# Nanobody mutations against a Vibrionaceae DUF4174 domain-containing protein

Target sequence: MCRLPLLALIAFSASVASYPAYEPSWTHRSILYFAPSEDEYVRQFLYETLTNECALKERDVVTLVMTHDGFTEPSWLKLEFDVAKLAKIYRIDEEEHTAILIGKDGEEKYRWGKETDWSFINELIDSMPMRQREMRLQGSPCSI

Starting nanobody (VHH), numbered sequentially along the chain: EVQLVESGGGLVQAGGSLRLSCVASGIFNDGKVFAWYRQPPGNERDWVATILGSRTKYADSVKGRFTVSRDNAKNTLYLQMNSLEPEDTATYYCWDFNENIWGQGTLVTVSS

Predicted complex (target, then binder):
């Protein structure tokens, strides 16, 4: 019974990892990374998501990259979402790099700039009541 | 159950300093995450600083001027504000990230 007024958009269950702006996912957290273009900071962020993959998966974090000039990772993101509308919803300055952590409840929890402190983000997620319950049930196998 | 009470706001001249306090009743956990936000008159609430244990993060607009800290023995969160500017005029709120609980706010007015 986790229906929001915006539930009319729940047609694509297989790719539903998208979207957090309007609807709680209850299955994943999201990092939305906004940038002006696919520059060295975007490429560094994408590389870091690979090196932090175990920690991200353990915390049910999906990462979405969007640039003002039309790059997205994953590439299907721009087919499912209006990137300009998302940037407006989150009050993104299109000339800056902005990253946003969205909880399983669909709410923005934290935002930061172009460089990601992964240990801080992981600790922040681990402080959340729902995450602490998850750790009691499944442990923390990617603590290394 | 948990309450946050801010204090230390007031009128200060530009270039001055002010220290805000936020006393938490009943929260004693080192793993708790707290933040300071501010709401300028007629504007939306803006993030100022976050503290997780001893680690701190700051908005670019206050970096180098403001310092967030905590005293676990007193269940108190602090915001030291230096080199204050008229643009820092706002109601300042402390926020318990984990419980999503806000304090009542304390007004800071910076005169030129």
């Amino acid at each position: 019974m986790c229906r929001l007024p915006l539930l009319a958009l729940i047609a694509f269950s297989a790719s539903v990892a998208s979207y957090p702006a309007y609807e709680p996912s209850w299955t994943h957290r999201s990092i939305l990374y906004f940038a002006p273009s696919e520059d060295e900071y975007v490429r560094q962020f994408l590389y870091e998501t690979l090196t932090n993959e175990c920690a991200l998966k353990e915390r049910d974090v999906v990462t979405l990259v969007m640039t003002h000039d039309g790059f997205t990772e994953p590439s299907w993101l721009k087919l499912e979402f209006d990137v300009a509308k998302l940037a407006k919803i989150y009050r993104i300055d299109e000339e800056e790099h902005t990253a946003i952590l969205i909880g399983k409840d669909g709410e923005e929890k934290y935002r930061w700039g172009k460089e990601t402190d992964w240990s801080f983000i992981n600790e922040l997620i681990d402080s959340m009541p729902m995450r602490q319950r998850e750790m009691r049930l499944q442990g923390s196998p990617c603590s290394i | 159950e948990v309450q946050l009470v801010e204090s230390g706001g007031g009128l200060v001249q530009a270039g001055g300093s002010l220290r805000l306090s936020c006393v938490a009743s009943g929260i004693f956990n080192d793993g708790k995450v707290f933040a300071w936000y501010r709401q300028p008159p007629g504007n939306e609430r803006d993030w100022v600083a976050t503290i997780l244990g001893s680690r701190t993060k700051y908005a670019d607009s206050v970096k180098g001027r403001f310092t967030v800290s905590r005293d676990n023995a007193k269940n108190t969160l602090y915001l030291q504000m230096n080199s204050l500017e008229p643009e820092d005029t706002a109601t300042y709120y402390c926020w318990d990230f984990n419980e999503n609980i806000w304090g009542q706010g304390t007004l800071v007015t910076v005169s030129s």

The site on this DUF4174 domain-containing protein comprised helical residues S119, F120, E123, L124, S127 and P129, strand residues K109, Y110 and R111, and loop residues R91, E107, E108, D117 and M128. The binder's CDR2 lay against the target's helical face, CDR3 reached K109 and M128, and the framework met R91 and Y110.

All structures and binding effects here were computed, so however believable, they remain unmeasured predictions. Each step mutated the incumbent, the best design up to that point.

## Step 1: L52V, K57N, W95T and F97D

In CDR2, L52 rested against the target's F120, E123 and L124, while K57 touched Y110 and F120 and formed a salt bridge with D117. In CDR3, W95 grazed K109 and F97 contacted K109, L124 and M128. Judged against the incumbent, L52V, K57N, W95T and F97D conferred diminished predicted binding. No reliable pose emerged. Losing hydrophobic surface and a charge pair probably hurt, though no mutation was isolated.

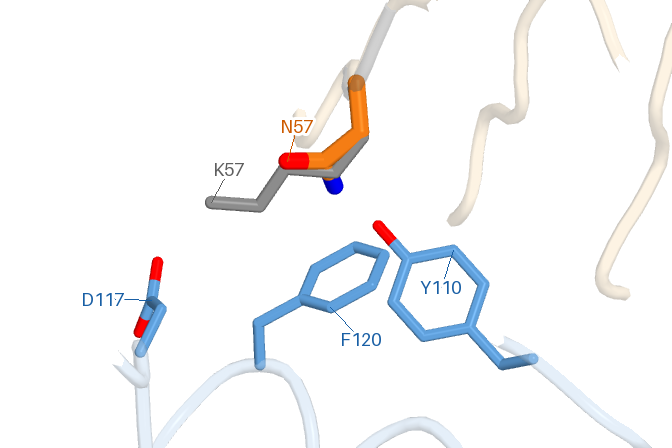
K57N overlaid on the earlier pose near target Y110, D117 and F120, with the old side chain gray, the new one orange and target residues blue. Here and below, any dashes link polar atoms that lie close in one sampled model; the text counts only contacts that most of the models share.

## Step 2: L52Y

L52Y put a large aromatic ring in place of the leucine that covered target F120, E123 and L124. The model said it weakened the interface, and the incumbent stayed. The variant's placement was uncertain; tyrosine may have been too bulky to sit against the helix.

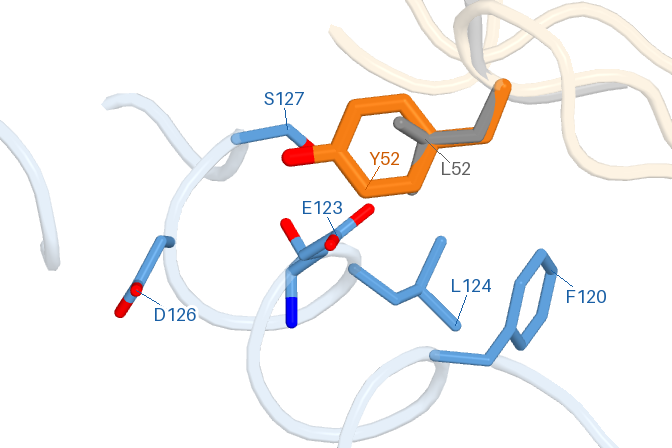
L52Y overlaid on the earlier pose near target F120, E123 and L124.

## Step 3: L52I

L52I kept the size and hydrophobicity of the side chain facing that same patch. With this mutation, predicted affinity slipped. No dependable complex was modelled. Isoleucine branches closer to the backbone than leucine, which suggested that shape mattered here as well as hydrophobicity.

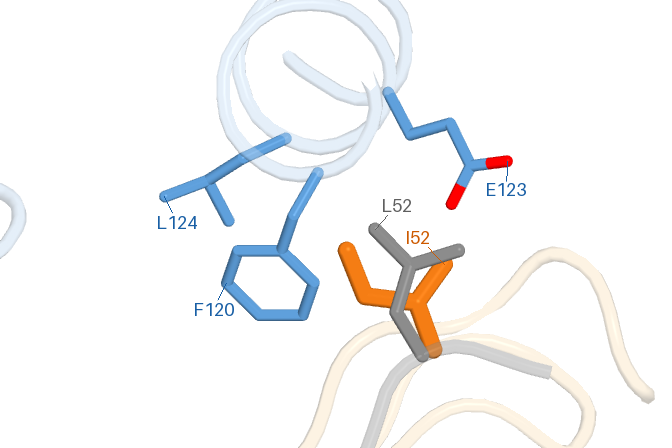
L52I beside target F120, E123 and L124.

## Step 4: L52I and R55Y

L52I was paired with R55Y, also in CDR2. R55 formed salt bridges with target D117 and E123, hydrogen-bonded to S119 and leaned on F120. The pair weakened predicted binding, leaving the pose unresolved. Tyrosine cannot balance acidic charges, but L52I had already lost alone, so the cost of R55Y was unclear.

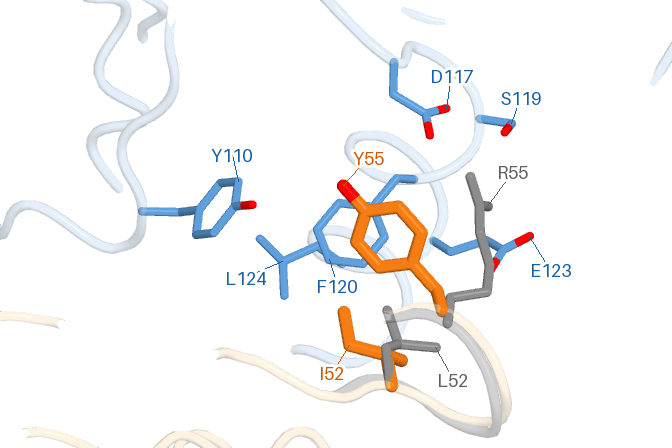
L52I and R55Y overlaid on the earlier pose near target D117, F120, E123 and L124.

## Step 5: L52E

L52E introduced an acid where leucine met target F120, E123 and L124. Relative to the incumbent, it reduced computed binding. No trustworthy pose was found. A carboxylate would probably be costly to bury there and could repel E123.

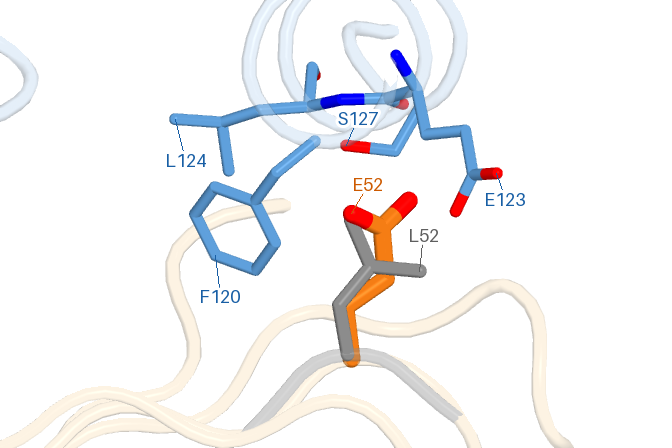
L52E overlaid on the earlier pose near target F120, E123 and L124.

## Step 6: D30E and N98Q

D30E lengthened a CDR1 residue with no stable target contact. N98Q lengthened a CDR3 residue that hydrogen-bonded to the backbone of target S127. The model said the pair greatly strengthened the interface, and this design became the incumbent.

Q98 kept the backbone bond, and E30 still had no lasting contact. The longer amide may have reached S127 more comfortably, but the contacts did not explain the gain, and neither mutation was tried alone.

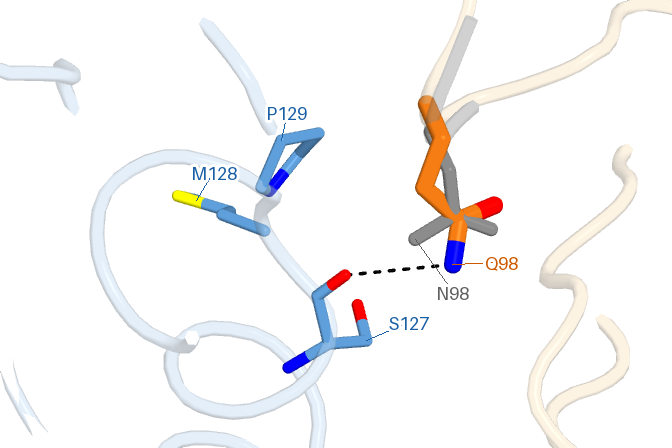
N98Q beside target S127, M128 and P129.

## Step 7: G31V, L52I, R55I and F97H

G31V added a side chain where CDR1 brushed target S127. L52I and R55I altered the CDR2 contacts around F120 and E123, and F97H changed the ring against K109, L124 and M128. Predicted affinity fell sharply, with no credible pose. The set combined an already unfavorable isoleucine at 52 with the loss of R55's charge, either of which could have contributed.

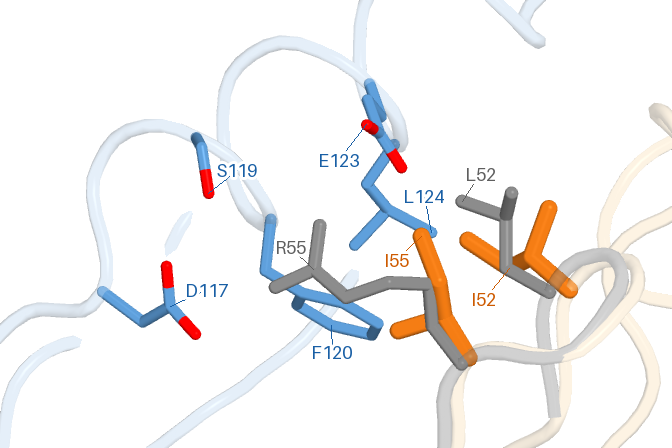
L52I and R55I overlaid on the earlier pose near target D117, F120, E123 and L124.

## Step 8: N29S, K32R, F97I and Q98N

N29S and K32R changed CDR1 residues that made no consistent contact. F97I replaced the ring against target K109, L124 and M128, and Q98N restored the original amide at S127. Together they had little effect on predicted binding, so the incumbent was retained.

I97 touched K109 and M128 but not L124. N98 kept the backbone hydrogen bond and added another to S127, while the binder's T50 and K57 gained contact with Y110. An aromatic ring at 97 appeared dispensable, though gains and losses may have cancelled.

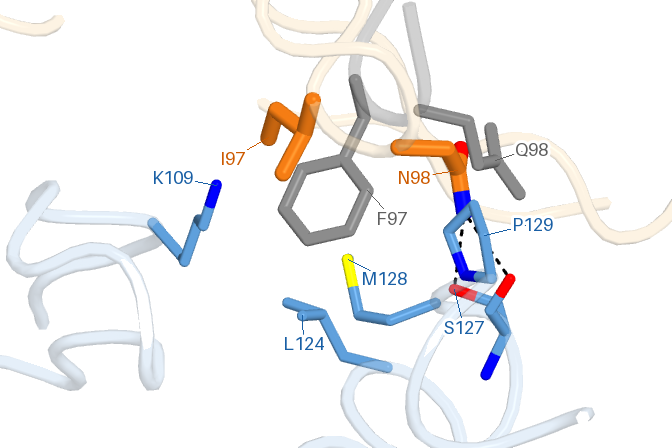
F97I and Q98N beside target K109, L124, S127 and M128.

## Step 9: L52M and Q98L

L52M placed a more flexible chain at target F120, E123 and L124, and Q98L replaced the amide at S127. Compared with the incumbent, the pair conferred much poorer predicted binding. The binder could not be placed reliably. Methionine may have fitted the helix less well, and a leucine side chain cannot hydrogen-bond, but these effects were not separated.

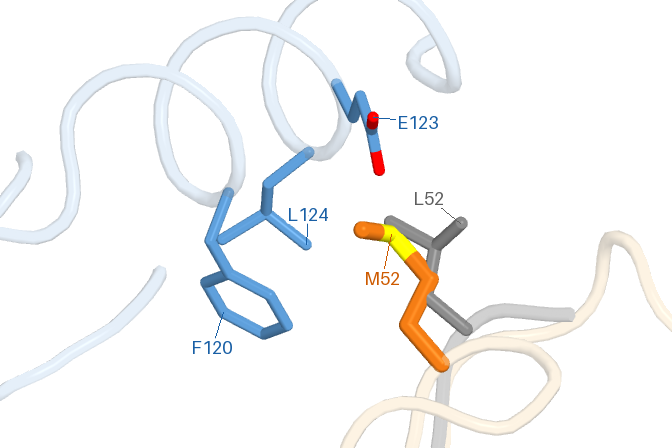
L52M beside target F120, E123 and L124.

## Step 10: G31T, R55F, K57R and F97Q

G31T enlarged the residue skimming target S127. R55F and K57R changed the partners of D117 and F120, and F97Q made the contact with K109, L124 and M128 polar. The model said the interface weakened greatly, and it offered no firm pose. Removing R55's salt bridges and the hydrophobic surface at 97 were both plausible causes.

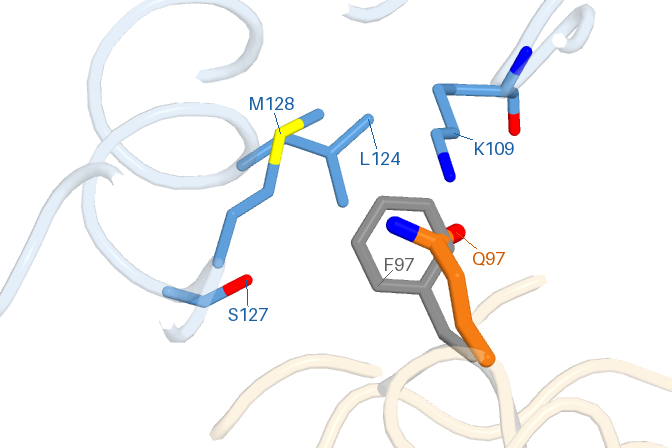
F97Q overlaid on the earlier pose near target K109, L124 and M128.

## Step 11: L52R

L52R brought a long, positive side chain to the leucine's place against target F120, E123 and L124. Expected affinity dropped steeply, and the binding geometry was uncertain. Although arginine could in principle pair with E123, close hydrophobic packing seemed to matter more at this position.

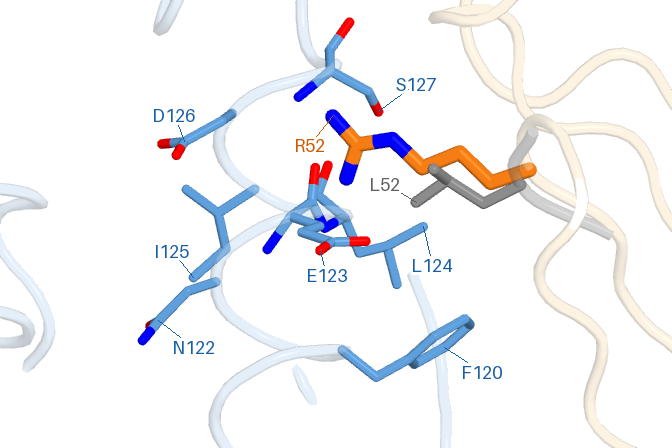
L52R overlaid on the earlier pose near target F120, E123 and L124.

## Step 12: R55S, F97L, Q98S and E99D

R55S shortened the partner of target D117 and E123. In CDR3, F97L changed the contact with K109, L124 and M128, Q98S shortened the link to S127, and E99D altered a residue without a regular partner. The set severely weakened predicted binding. No convincing pose remained. Serine could not replace R55's charge or reach, a likely cost, though the CDR3 mutations may have shared the blame.

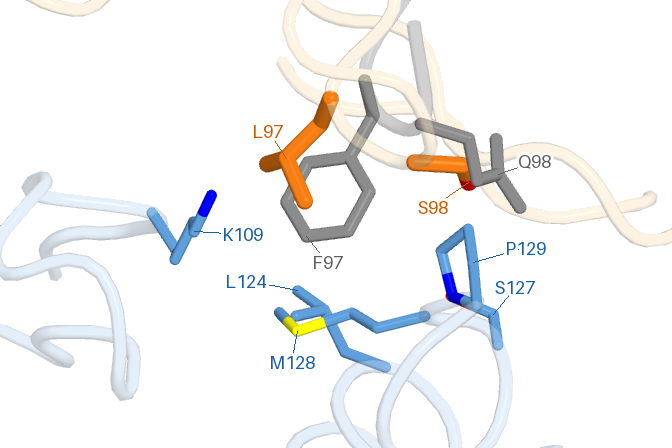
F97L and Q98S beside target K109, L124, S127 and M128.

## Step 13: L52Q and R55Y

L52Q made the residue over target F120 and L124 polar, while R55Y replaced the arginine bridging D117 and E123. Judged against the incumbent, they conferred greatly diminished predicted binding. The pose was again doubtful, perhaps because the helix lost hydrophobic cover and a charge partner together.

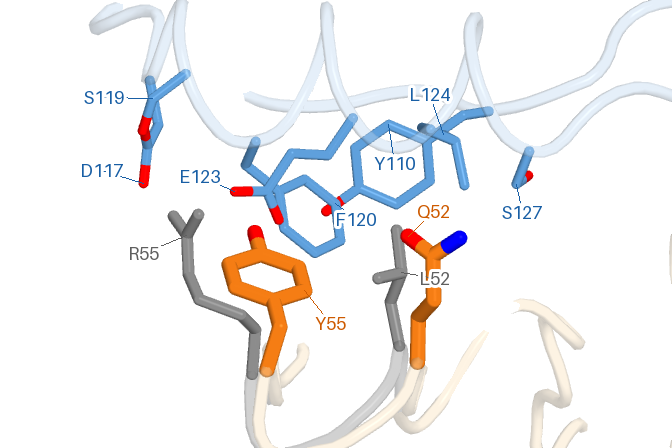
R55Y and L52Q overlaid on the earlier pose near target D117, F120, E123 and L124.

## Step 14: F97V

F97V put a small, branched side chain where the ring met target K109, L124 and M128. The model said it greatly strengthened the interface, and it was carried forward.

V97 retained contact only with K109, and the binder's K57 stopped packing against D117. In the framework, however, R45 gained a backbone hydrogen bond to target R91, D46 formed a salt bridge with R91, and W47 reached R111. Removing the ring may have let the whole nanobody settle into a better position.

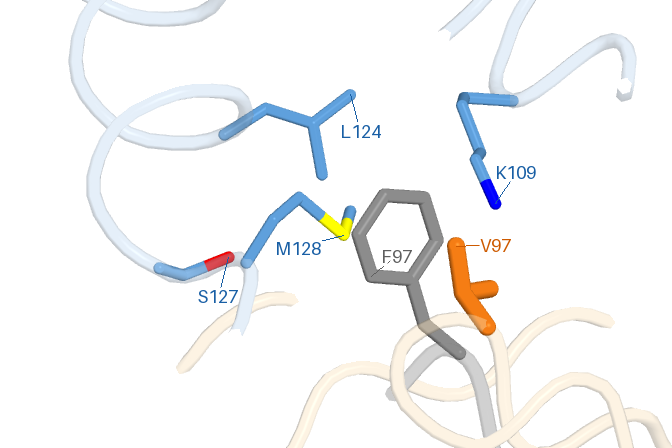
F97V beside target K109, L124 and M128.

## Step 15: L52F, R55Q, K57R and Q98M

L52F, R55Q and K57R altered the CDR2 residues gathered around target F120, including the salt bridges to D117 and E123. Q98M replaced a glutamine that bonded to the S127 backbone and now also touched M128 and P129. With these mutations, computed affinity fell far below the incumbent's. No secure pose was obtained. Extra bulk at 52, lost charge at 55 and the missing amide at 98 were all possible reasons.

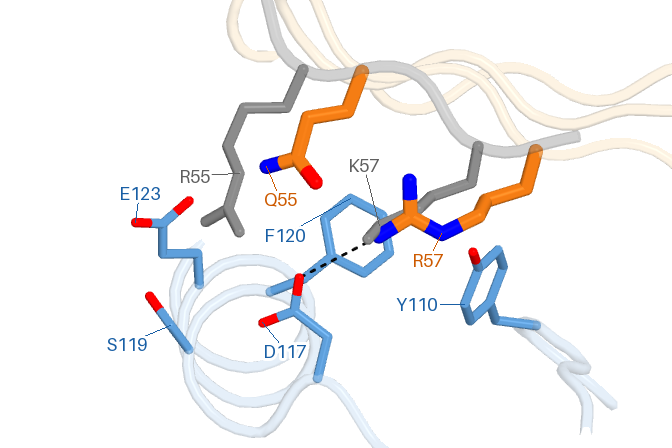
R55Q and K57R beside target Y110, D117, S119, F120 and E123.

## Step 16: G31K, G53R, T56V and N100S

G31K changed the CDR1 glycine that grazed target S127, and N100S changed a CDR3 residue only just touching E107. G53R and T56V altered CDR2 positions with no persistent contact. The set improved predicted binding and became the incumbent.

R53 formed a salt bridge with target E123, and S100 hydrogen-bonded to E107. The binder's W95 also met E107, and K57 packed against D117 again, while K31 and V56 had no stable partners. The new polar contacts with the target's acids probably helped, although no mutation was tested separately.

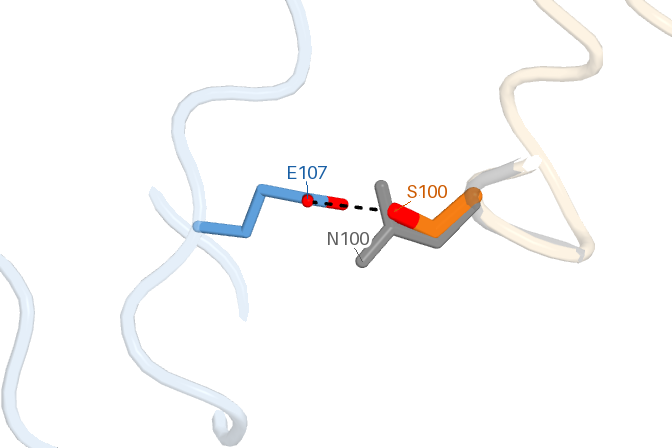
N100S beside target E107.

## The resulting design

The best design overall carried D30E, G31K, G53R, T56V, F97V, N98Q and N100S. Its predicted binding was far better than the starting design's, and its interface was modelled with confidence.

Final sequence: EVQLVESGGGLVQAGGSLRLSCVASGIFNEKKVFAWYRQPPGNERDWVATILRSRVKYADSVKGRFTVSRDNAKNTLYLQMNSLEPEDTATYYCWDVQESIWGQGTLVTVSS

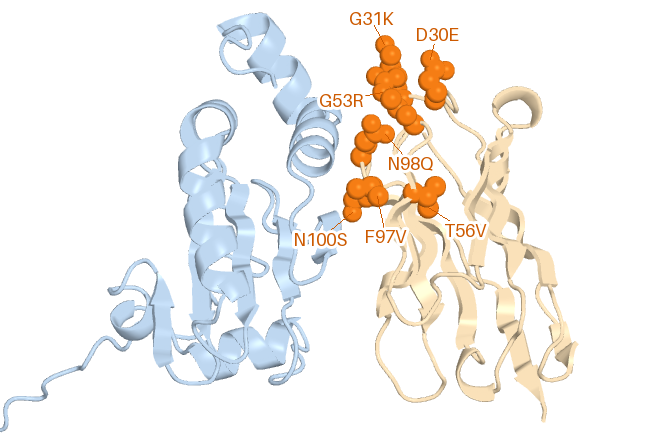
The final complex, with the target pale blue, the binder pale orange and side chains differing from the start shown as orange spheres.

## What the predictions favored

The predictions favored a hydrophobic center bordered by charge pairs. Leucine at binder position 52 covered target F120, E123 and L124, with V33 also on L124. Positive side chains suited the surrounding acids: R53 met E123, R55 met D117 and E123, and K57 met D117. In the framework, acidic E44 and D46 paired with target R91, while W47 lay against Y110 and R111, though these positions were never varied.

In CDR3, the predictions favored a small hydrophobic valine at 97, which touched K109 and M128 in the final model. They also supported an amide at 98 for the S127 backbone and, more tentatively, serine at 100 and tryptophan at 95 near E107.

The clearest thing to avoid was replacing L52, since even isoleucine lowered predicted binding. Every variant that removed R55 or put a polar residue at 97 also lost, although those mutations always came with others.